# Fitting a minibinder to a bacterial DUF695 protein

A loop histidine, whose ring can both form hydrogen bonds and rest against nonpolar side chains, marks the binding site on the target, a bacterial DUF695 domain-containing protein. A 78-residue minibinder lays its second helix across this loop and pairs its second strand with a nearby target strand. All structures and binding outcomes here come from computation, not measurement.

Target sequence: MLGKLFGKKKGEGLKENEVRVVLPEESYTLIEYKQDDLPCIAAVNSGLLGFEHKDVFRWHLSVIIDFEELIDNGMPSEEERAIVDPFCDQLDQEIKAGGNALFLVRETWNKTRRLVWMVYDPEIAHQHLQYIIEHHRHPRPFDYRMEEDTDWEQPEWYLSAIKT

Starting binder: KRYHFEAEHPRTGTLIAVEVDADDDEVIEALIEELIRLYEEMLEAEDEEEAEEAFREMLEVALRLAAEVAEEEEEEEQ

Folding the sequences together gives this model.
């Protein structure tokens, strides 16, 4: 028994309070391109192509993480990915908790990992990121930026690139 | 009073599921009642545009409700 935090129990096992907003299943389309003559590899959530409630998620959140150990062309070594990827996976789950965010893209370019979500309540995400920073719960330096983007102008570049 | 509510959007698969003991919290009860009211509006809607607007409002209410329930649990732990 996993104590009080039960994430996978069927309905009977949800005796505690729970409000779930479960968004459509994520799927990923890879795109590869050059930016400043360096490779950029991005995994874009193609599940958003059919999502019709975009105007609920009006805030563009980007997190940029600095890699420490690199191989050629600004890409992380296998050892660096073993450190950074689990942090990215955990952060993604935490930012999406309660249905507060939609994952858009994970990019690797020029010594950085960039993660982007569209967010409902920016204060929830902001407070969580500040908690991570204040308690040093990150293996690498990172910055983040939160901007209102009601018309989804920033995601459009990625979504149009994978459409077809 | 304990509330059980579930709604799923037929085209997008967006699911709203509530399993909450409001425990005399007036804010939580009001949000749940609004969610139920919006669901009834969606089912009674005259056209698809009205039904979609009602579901969009349900989603916003559910997200706010999720935040309120999470705050309650954090306070009870400390």
């Amino acid at each position: 028994m996993l104590g009080k935090l039960f994430g996978k129990k069927k309905g009977e096992g949800l005796k505690e309070n729970e409000v779930r907003v479960v968004l459509p299943e994520e799927s990923y389309t890879l795109i590869e391109y050059k930016q400043d003559d360096l490779p950029c590899i991005a995994a874009v959530n193609s599940g958003l192509l059919g999502f019709e409630h975009k105007d609920v998620f009006r805030w563009h959140l980007s997190v940029i993480i600095d890699f420490e150990e690199l191989i050629d062309n600004g890409m992380p070594s296998e050892e660096e990915r073993a450190i950074v990827d689990p942090f990215c996976d955990q952060l993604d789950q935490e930012i999406k908790a309660g249905g507060n965010a939609l994952f858009l893209v994970r990019e690797t370019w020029n010594k950085t990992r960039r993660l982007v979500w569209m967010v409902y309540d920016p204060e929830i995400a902001h407070q969580h990121l500040q908690y991570i920073i204040e308690h040093h719960r990150h293996p690498r330096p990172f910055d983040y930026r939160m901007e209102e983007d009601t018309d989804w102008e920033q995601p459009e570049w990625y979504l149009s690139a994978i459409k077809t | 009073k304990r509330y059980h509510f579930e709604a799923e959007h037929p085209r997008t698969g967006t699911l709203i599921a509530v399993e909450v003991d409001a425990d005399d919290d007036e804010v939580i009860e009001a949000l749940i009642e609004e969610l139920i009211r919006l669901y009834e509006e969606m089912l009674e809607a005259e056209d698809e545009e009205e039904a979609e607007e009602a579901f969009r409002e349900m989603l916003e209410v559910a997200l706010r409700l999720a935040a309120e329930v999470a705050e309650e649990e954090e306070e009870e732990e400390q």

Mutations are always in the binder. Each variant is built on and compared with the reference, the best design so far.

## D21→P + E73→D

Suppose someone swaps in D21→P + E73→D. Is that an upgrade for binding? No, a predicted downgrade. Binder D21, in strand 2, makes a backbone hydrogen bond to target N17, which E73 in helix 2 only grazes. The variant cannot be placed reliably. Proline lacks an amide hydrogen and may distort the strand, though its effect is not isolated. The starting design remains the reference.

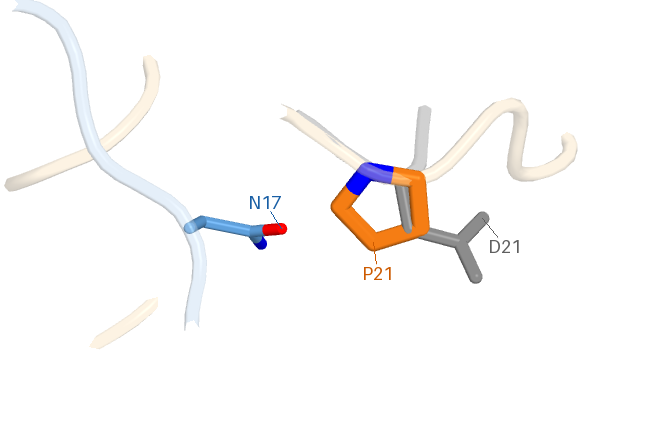
D21→P near target N17, overlaid on the reference pose, with the old side chain gray, the new one orange and the target blue. These views use one predicted model apiece and draw its polar contacts as dashes; some don't hold up in repeat predictions, and the text doesn't count them.

## A17→W + V18→H

What's the binding outcome of A17→W + V18→H? A large predicted reduction, so both are dropped. In strand 2, binder A17 pairs its backbone with target R20, while V18 rests against target V19. No dependable bound arrangement emerges afterward. Tryptophan's bulk, histidine's polarity or both may upset the pairing.

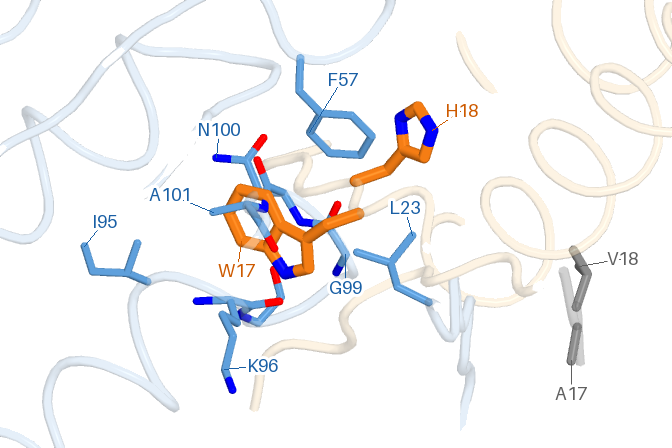
A17→W + V18→H overlaid on the reference pose, with target residues including L23, F57 and G99.

## E52→V

Would E52→V disrupt binding to the target? No, it is predicted to enhance binding. Binder E52, in helix 2, sits close to the target's own E52. Valine only brushes target E52 and H53, so relief of charge repulsion plausibly contributes. Some packing elsewhere is lost, but binder H9 gains a hydrogen bond to target H53, and binder R11 and T12 settle against target E52. This variant becomes the reference.

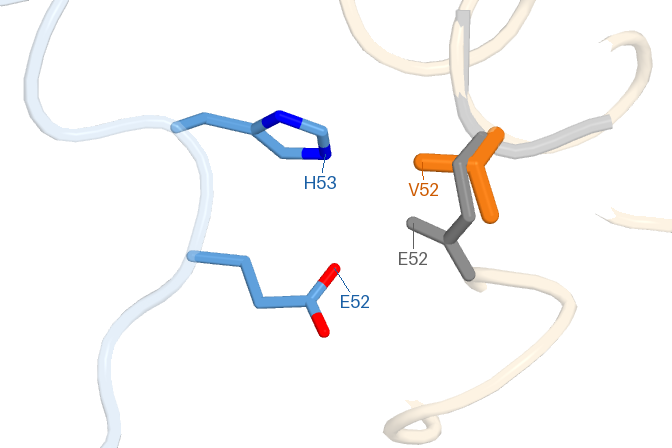
Binder E52→V beside target E52 and H53.

## I16→M + V52→R

Is swapping in I16→M + V52→R an upgrade? No, the prediction is more of a wash. Both original residues touch the target lightly. Now M16, in strand 2, leans on target V21, and R52 forms a salt bridge with target E52. The cost of ordering flexible side chains may offset these contacts. Neither mutation is kept.

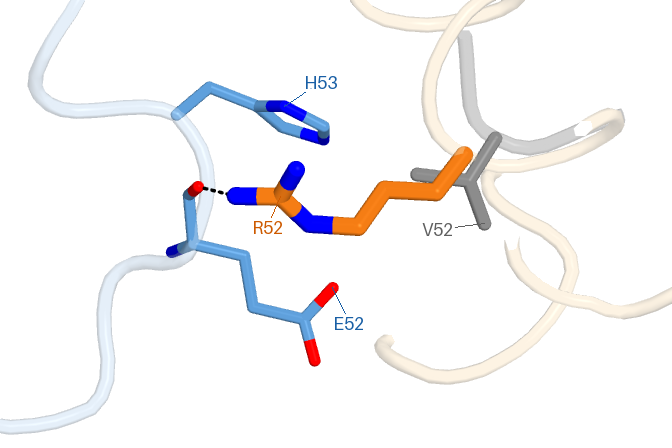
V52→R with target E52 and H53.

## A17→Q + E76→K

What happens to binding with A17→Q + E76→K? A predicted improvement, and both carry forward. Binder Q17 keeps alanine's backbone pairing with target R20 and adds a hydrogen bond to that residue, a natural role for an amide beside arginine. Position 76, in helix 2, has no lasting target contact either way, making Q17 the likelier, though unproven, contributor. Binder E73 also gains a hydrogen bond to target N17.

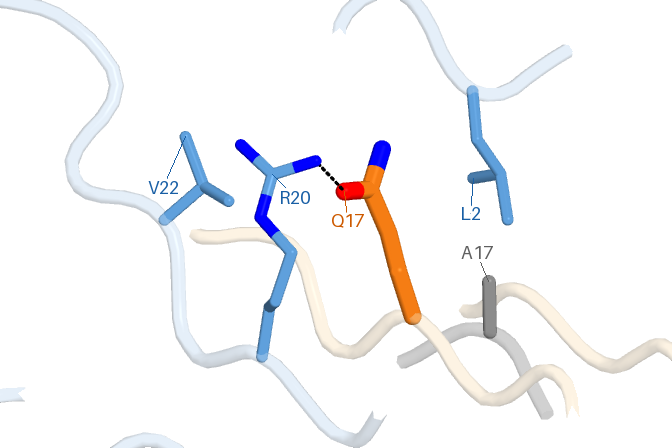
A17→Q with target L2, R20 and V22.

## H9→Y + E44→N

Would H9→Y + E44→N disrupt binding? Yes, modelled binding weakens, and the reference stands. Binder loop residue H9 lies against target E52 and hydrogen-bonds to target H53. Tyrosine reverses those roles, while position 44, in helix 1, stays off the interface. The smaller histidine may fit this loop better.

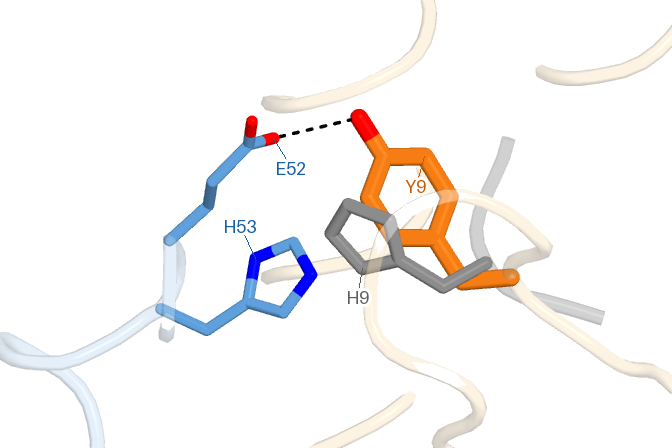
H9→Y near target E52 and H53, with the old binder overlaid on the new pose.

## T12→Q + L63→F

Suppose T12→Q + L63→F goes in. Is that an upgrade? Yes, a predicted upgrade, giving a new reference. In the binder loop, Q12 keeps threonine's contact with target E52 and adds hydrogen bonds to the backbone of target G50 and E52. In helix 2, F63 retains leucine's contacts with target F57, G99 and Y120 and also reaches target V21. A broad ring seems suited to this partly aromatic patch, but either mutation could supply the gain.

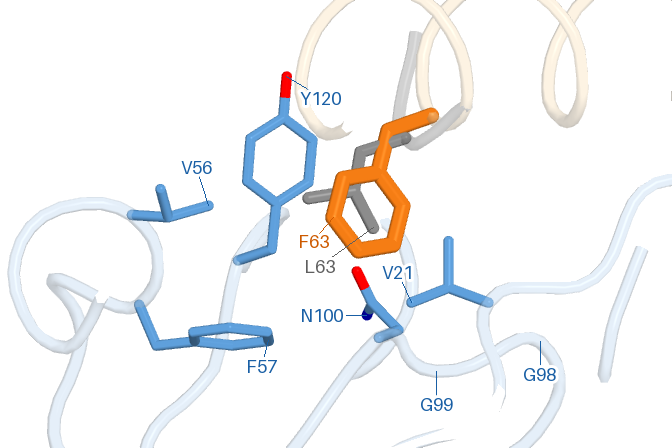
L63→F among target residues including V21, F57, G99 and Y120.

## L59→E

What's the binding outcome of L59→E? A steep computed reduction, so leucine stays. Binder L59, in helix 2, nestles against target V21 and H53. With glutamate, no credible complex emerges, probably because burying a charge against this largely nonpolar surface is costly.

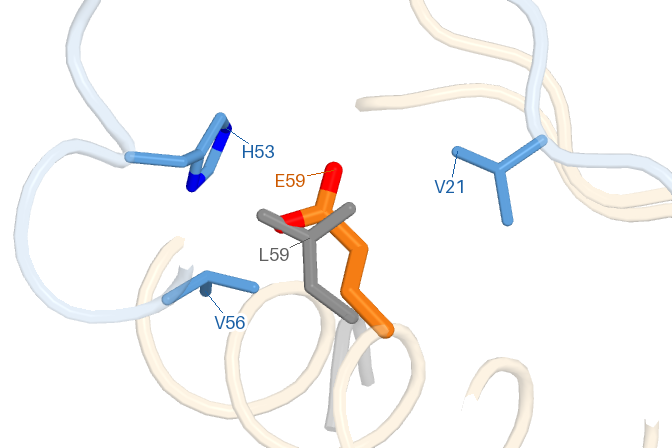
L59→E with target V21, H53 and V56.

## V52→Q + E74→D

Would V52→Q + E74→D disrupt binding? Yes, predicted binding is severely disrupted, and neither is retained. Binder Q52 skims target E52 and H53 much as valine does, and position 74, further along helix 2, makes no sustained contact. Target H53 trades binder R56 for F55 as a neighbor. These contacts do not explain so large a loss.

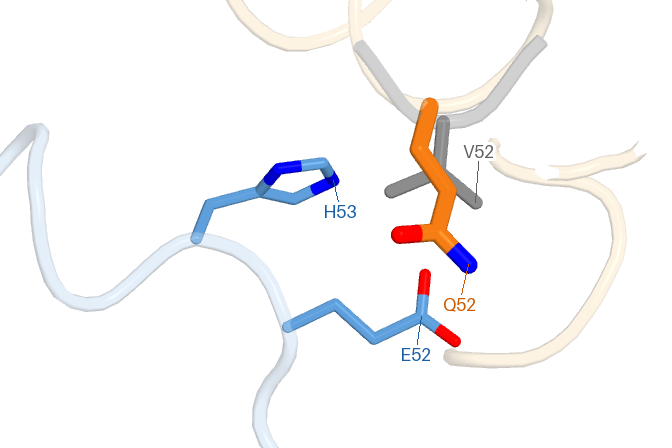
V52→Q beside target E52 and H53.

## T14→M + R64→E

Would introducing T14→M + R64→E be an upgrade? Yes, a computed upgrade, and both join the reference. Binder loop residue T14 hardly reaches the target, whereas methionine fits against target L23, P24, F51 and H53. Position 64, in helix 2, stays out of steady contact. The longer nonpolar chain probably helps by covering this patch, although it is not tested alone.

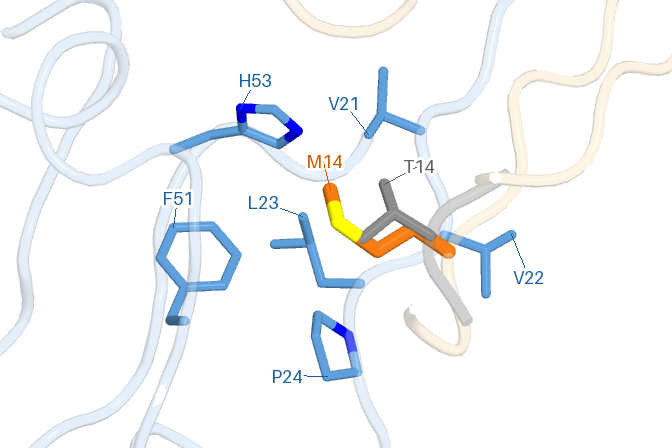
T14→M with target residues including L23, P24, F51 and H53.

## L59→F + A62→S

How does binding respond to L59→F + A62→S? With a large predicted reduction, leaving the reference unchanged. Binder F59 adds target L23 and V56 to leucine's contacts, while nearby S62, like alanine, just grazes target V19 and V21. However, binder M14, V18 and F63 lose contact with target H53, V19 and F57, respectively. The ring may wedge the surfaces apart, or serine may weaken the helix.

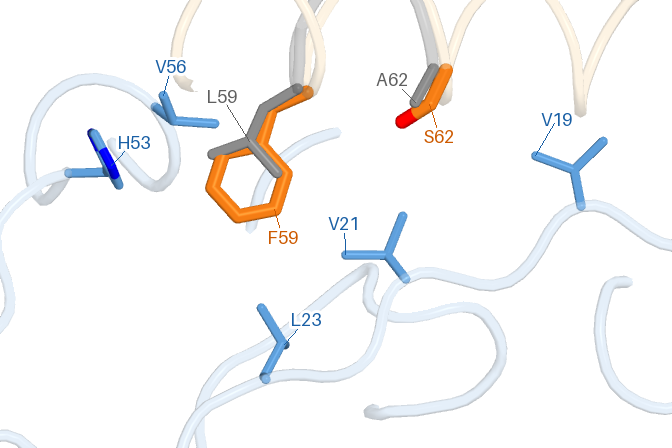
L59→F + A62→S with target V19, V21, L23, H53 and V56.

## R2→H + V18→K

Would R2→H + V18→K disrupt binding? Yes, badly, according to the prediction, so both are discarded. Binder R2, in strand 1, hydrogen-bonds to target N17 and the backbone of target E16, while V18 meets target V19. The variant has no trustworthy placement. As with V18→H, a polar residue replaces a nonpolar contact, suggesting a shared cause.

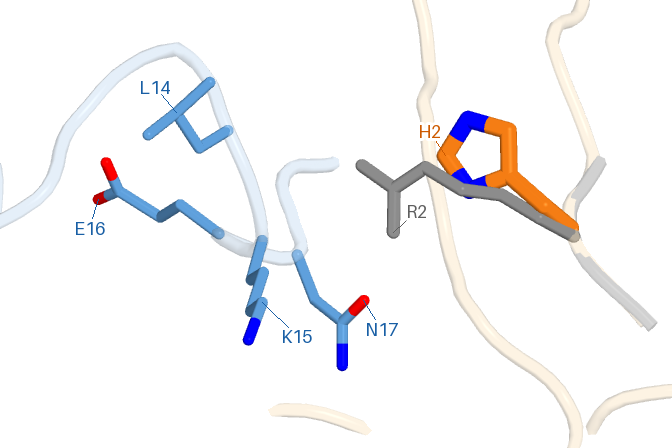
R2→H overlaid on the reference pose, near target L14, K15, E16 and N17.

## E19→Y + E77→M

Suppose someone substitutes E19→Y + E77→M. Is that an upgrade? No, predicted binding is about the same, and the reference holds. In strand 2, binder Y19 pairs with target E18 just as glutamate does, through backbone atoms, which may explain the tolerance. Position 77, in helix 2, engages the target in neither form.

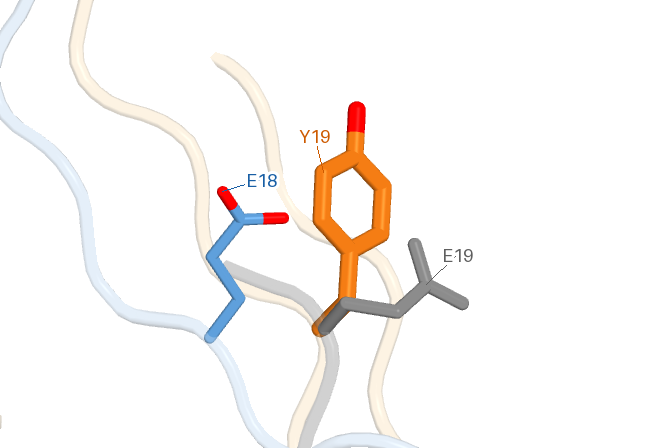
E19→Y beside target E18.

## R2→H + M14→A

What's the binding outcome of R2→H + M14→A? A predicted reduction, so neither carries forward. Binder H2 loses arginine's hydrogen bonds, and A14 keeps only target P24 from methionine's patch. Either loss could matter. Because this variant still docks with H2, V18→K looks the likelier cause of the earlier, larger drop.

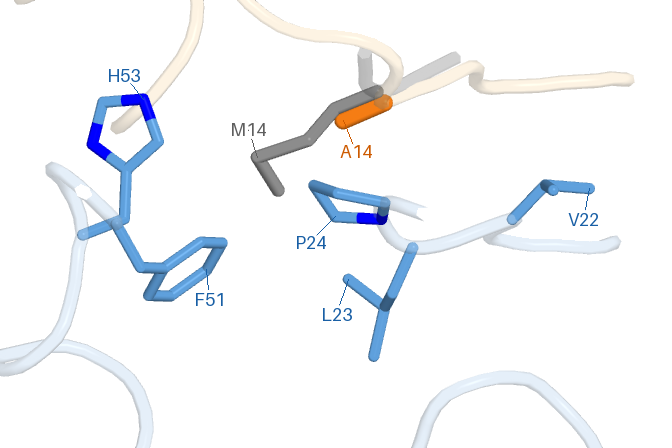
M14→A with target V22, L23, P24, F51 and H53.

## E19→N + E73→A

Would E19→N + E73→A disrupt binding? No, modelled binding looks undisturbed. Binder N19 stays paired with target E18, touches target L14 and adds hydrogen bonds to the backbone of target K15 and N17. Meanwhile, binder positions 73 and 2 lose their bonds to target N17, and R2 exchanges its hydrogen bond with target E16 for a salt bridge. Gains and losses apparently cancel, and the variant is not adopted.

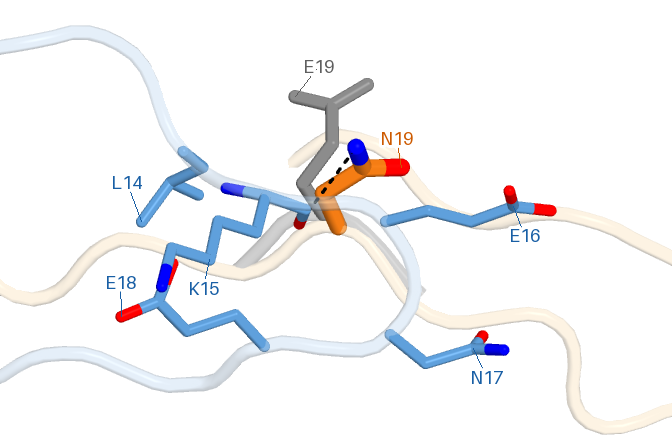
E19→N with target L14, K15, E16, N17 and E18.

## What this target wants from a binder

The best design carries T12→Q + T14→M + A17→Q + E52→V + L63→F + R64→E + E76→K and is predicted to bind far better than the start.

Final binder: KRYHFEAEHPRQGMLIQVEVDADDDEVIEALIEELIRLYEEMLEAEDEEEAVEAFREMLEVAFELAAEVAEEEEEKEQ

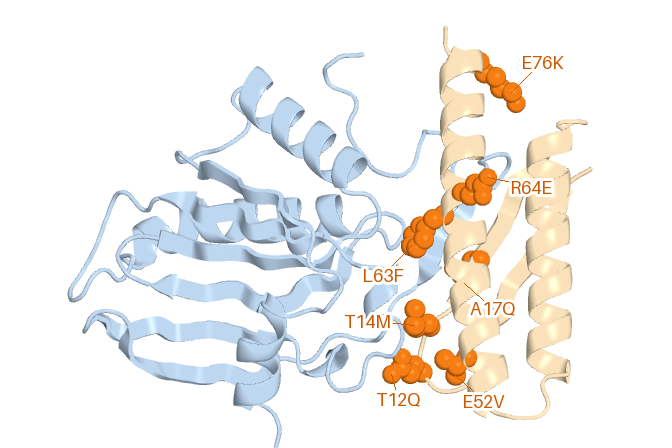
The final complex, with the target pale blue, the binder pale orange and side chains that differ from the start as orange spheres.

The predictions favor an intact strand pairing between binder positions 15, 17 and 19 and target V22, R20 and E18. Around it, they favor nonpolar binder side chains of matched size: valine at 18, leucine at 59, a long methionine at 14 and an aromatic ring at 63. Binder R2, H9, Q12 and Q17 supply hydrogen bonds, and valine is preferred to glutamate at 52, opposite target E52. Position 19 tolerates varied side chains, while E64 and K76 may simply be passengers.

The predictions argue most directly against a negative charge at binder position 59. Paired mutations also caution against polar residues at 18, tryptophan at 17, proline at 21, larger rings at 9 or 59, shorter side chains at 2 or 14 and, for unclear reasons, V52→Q + E74→D. Extra contacts alone do not ensure better predicted binding.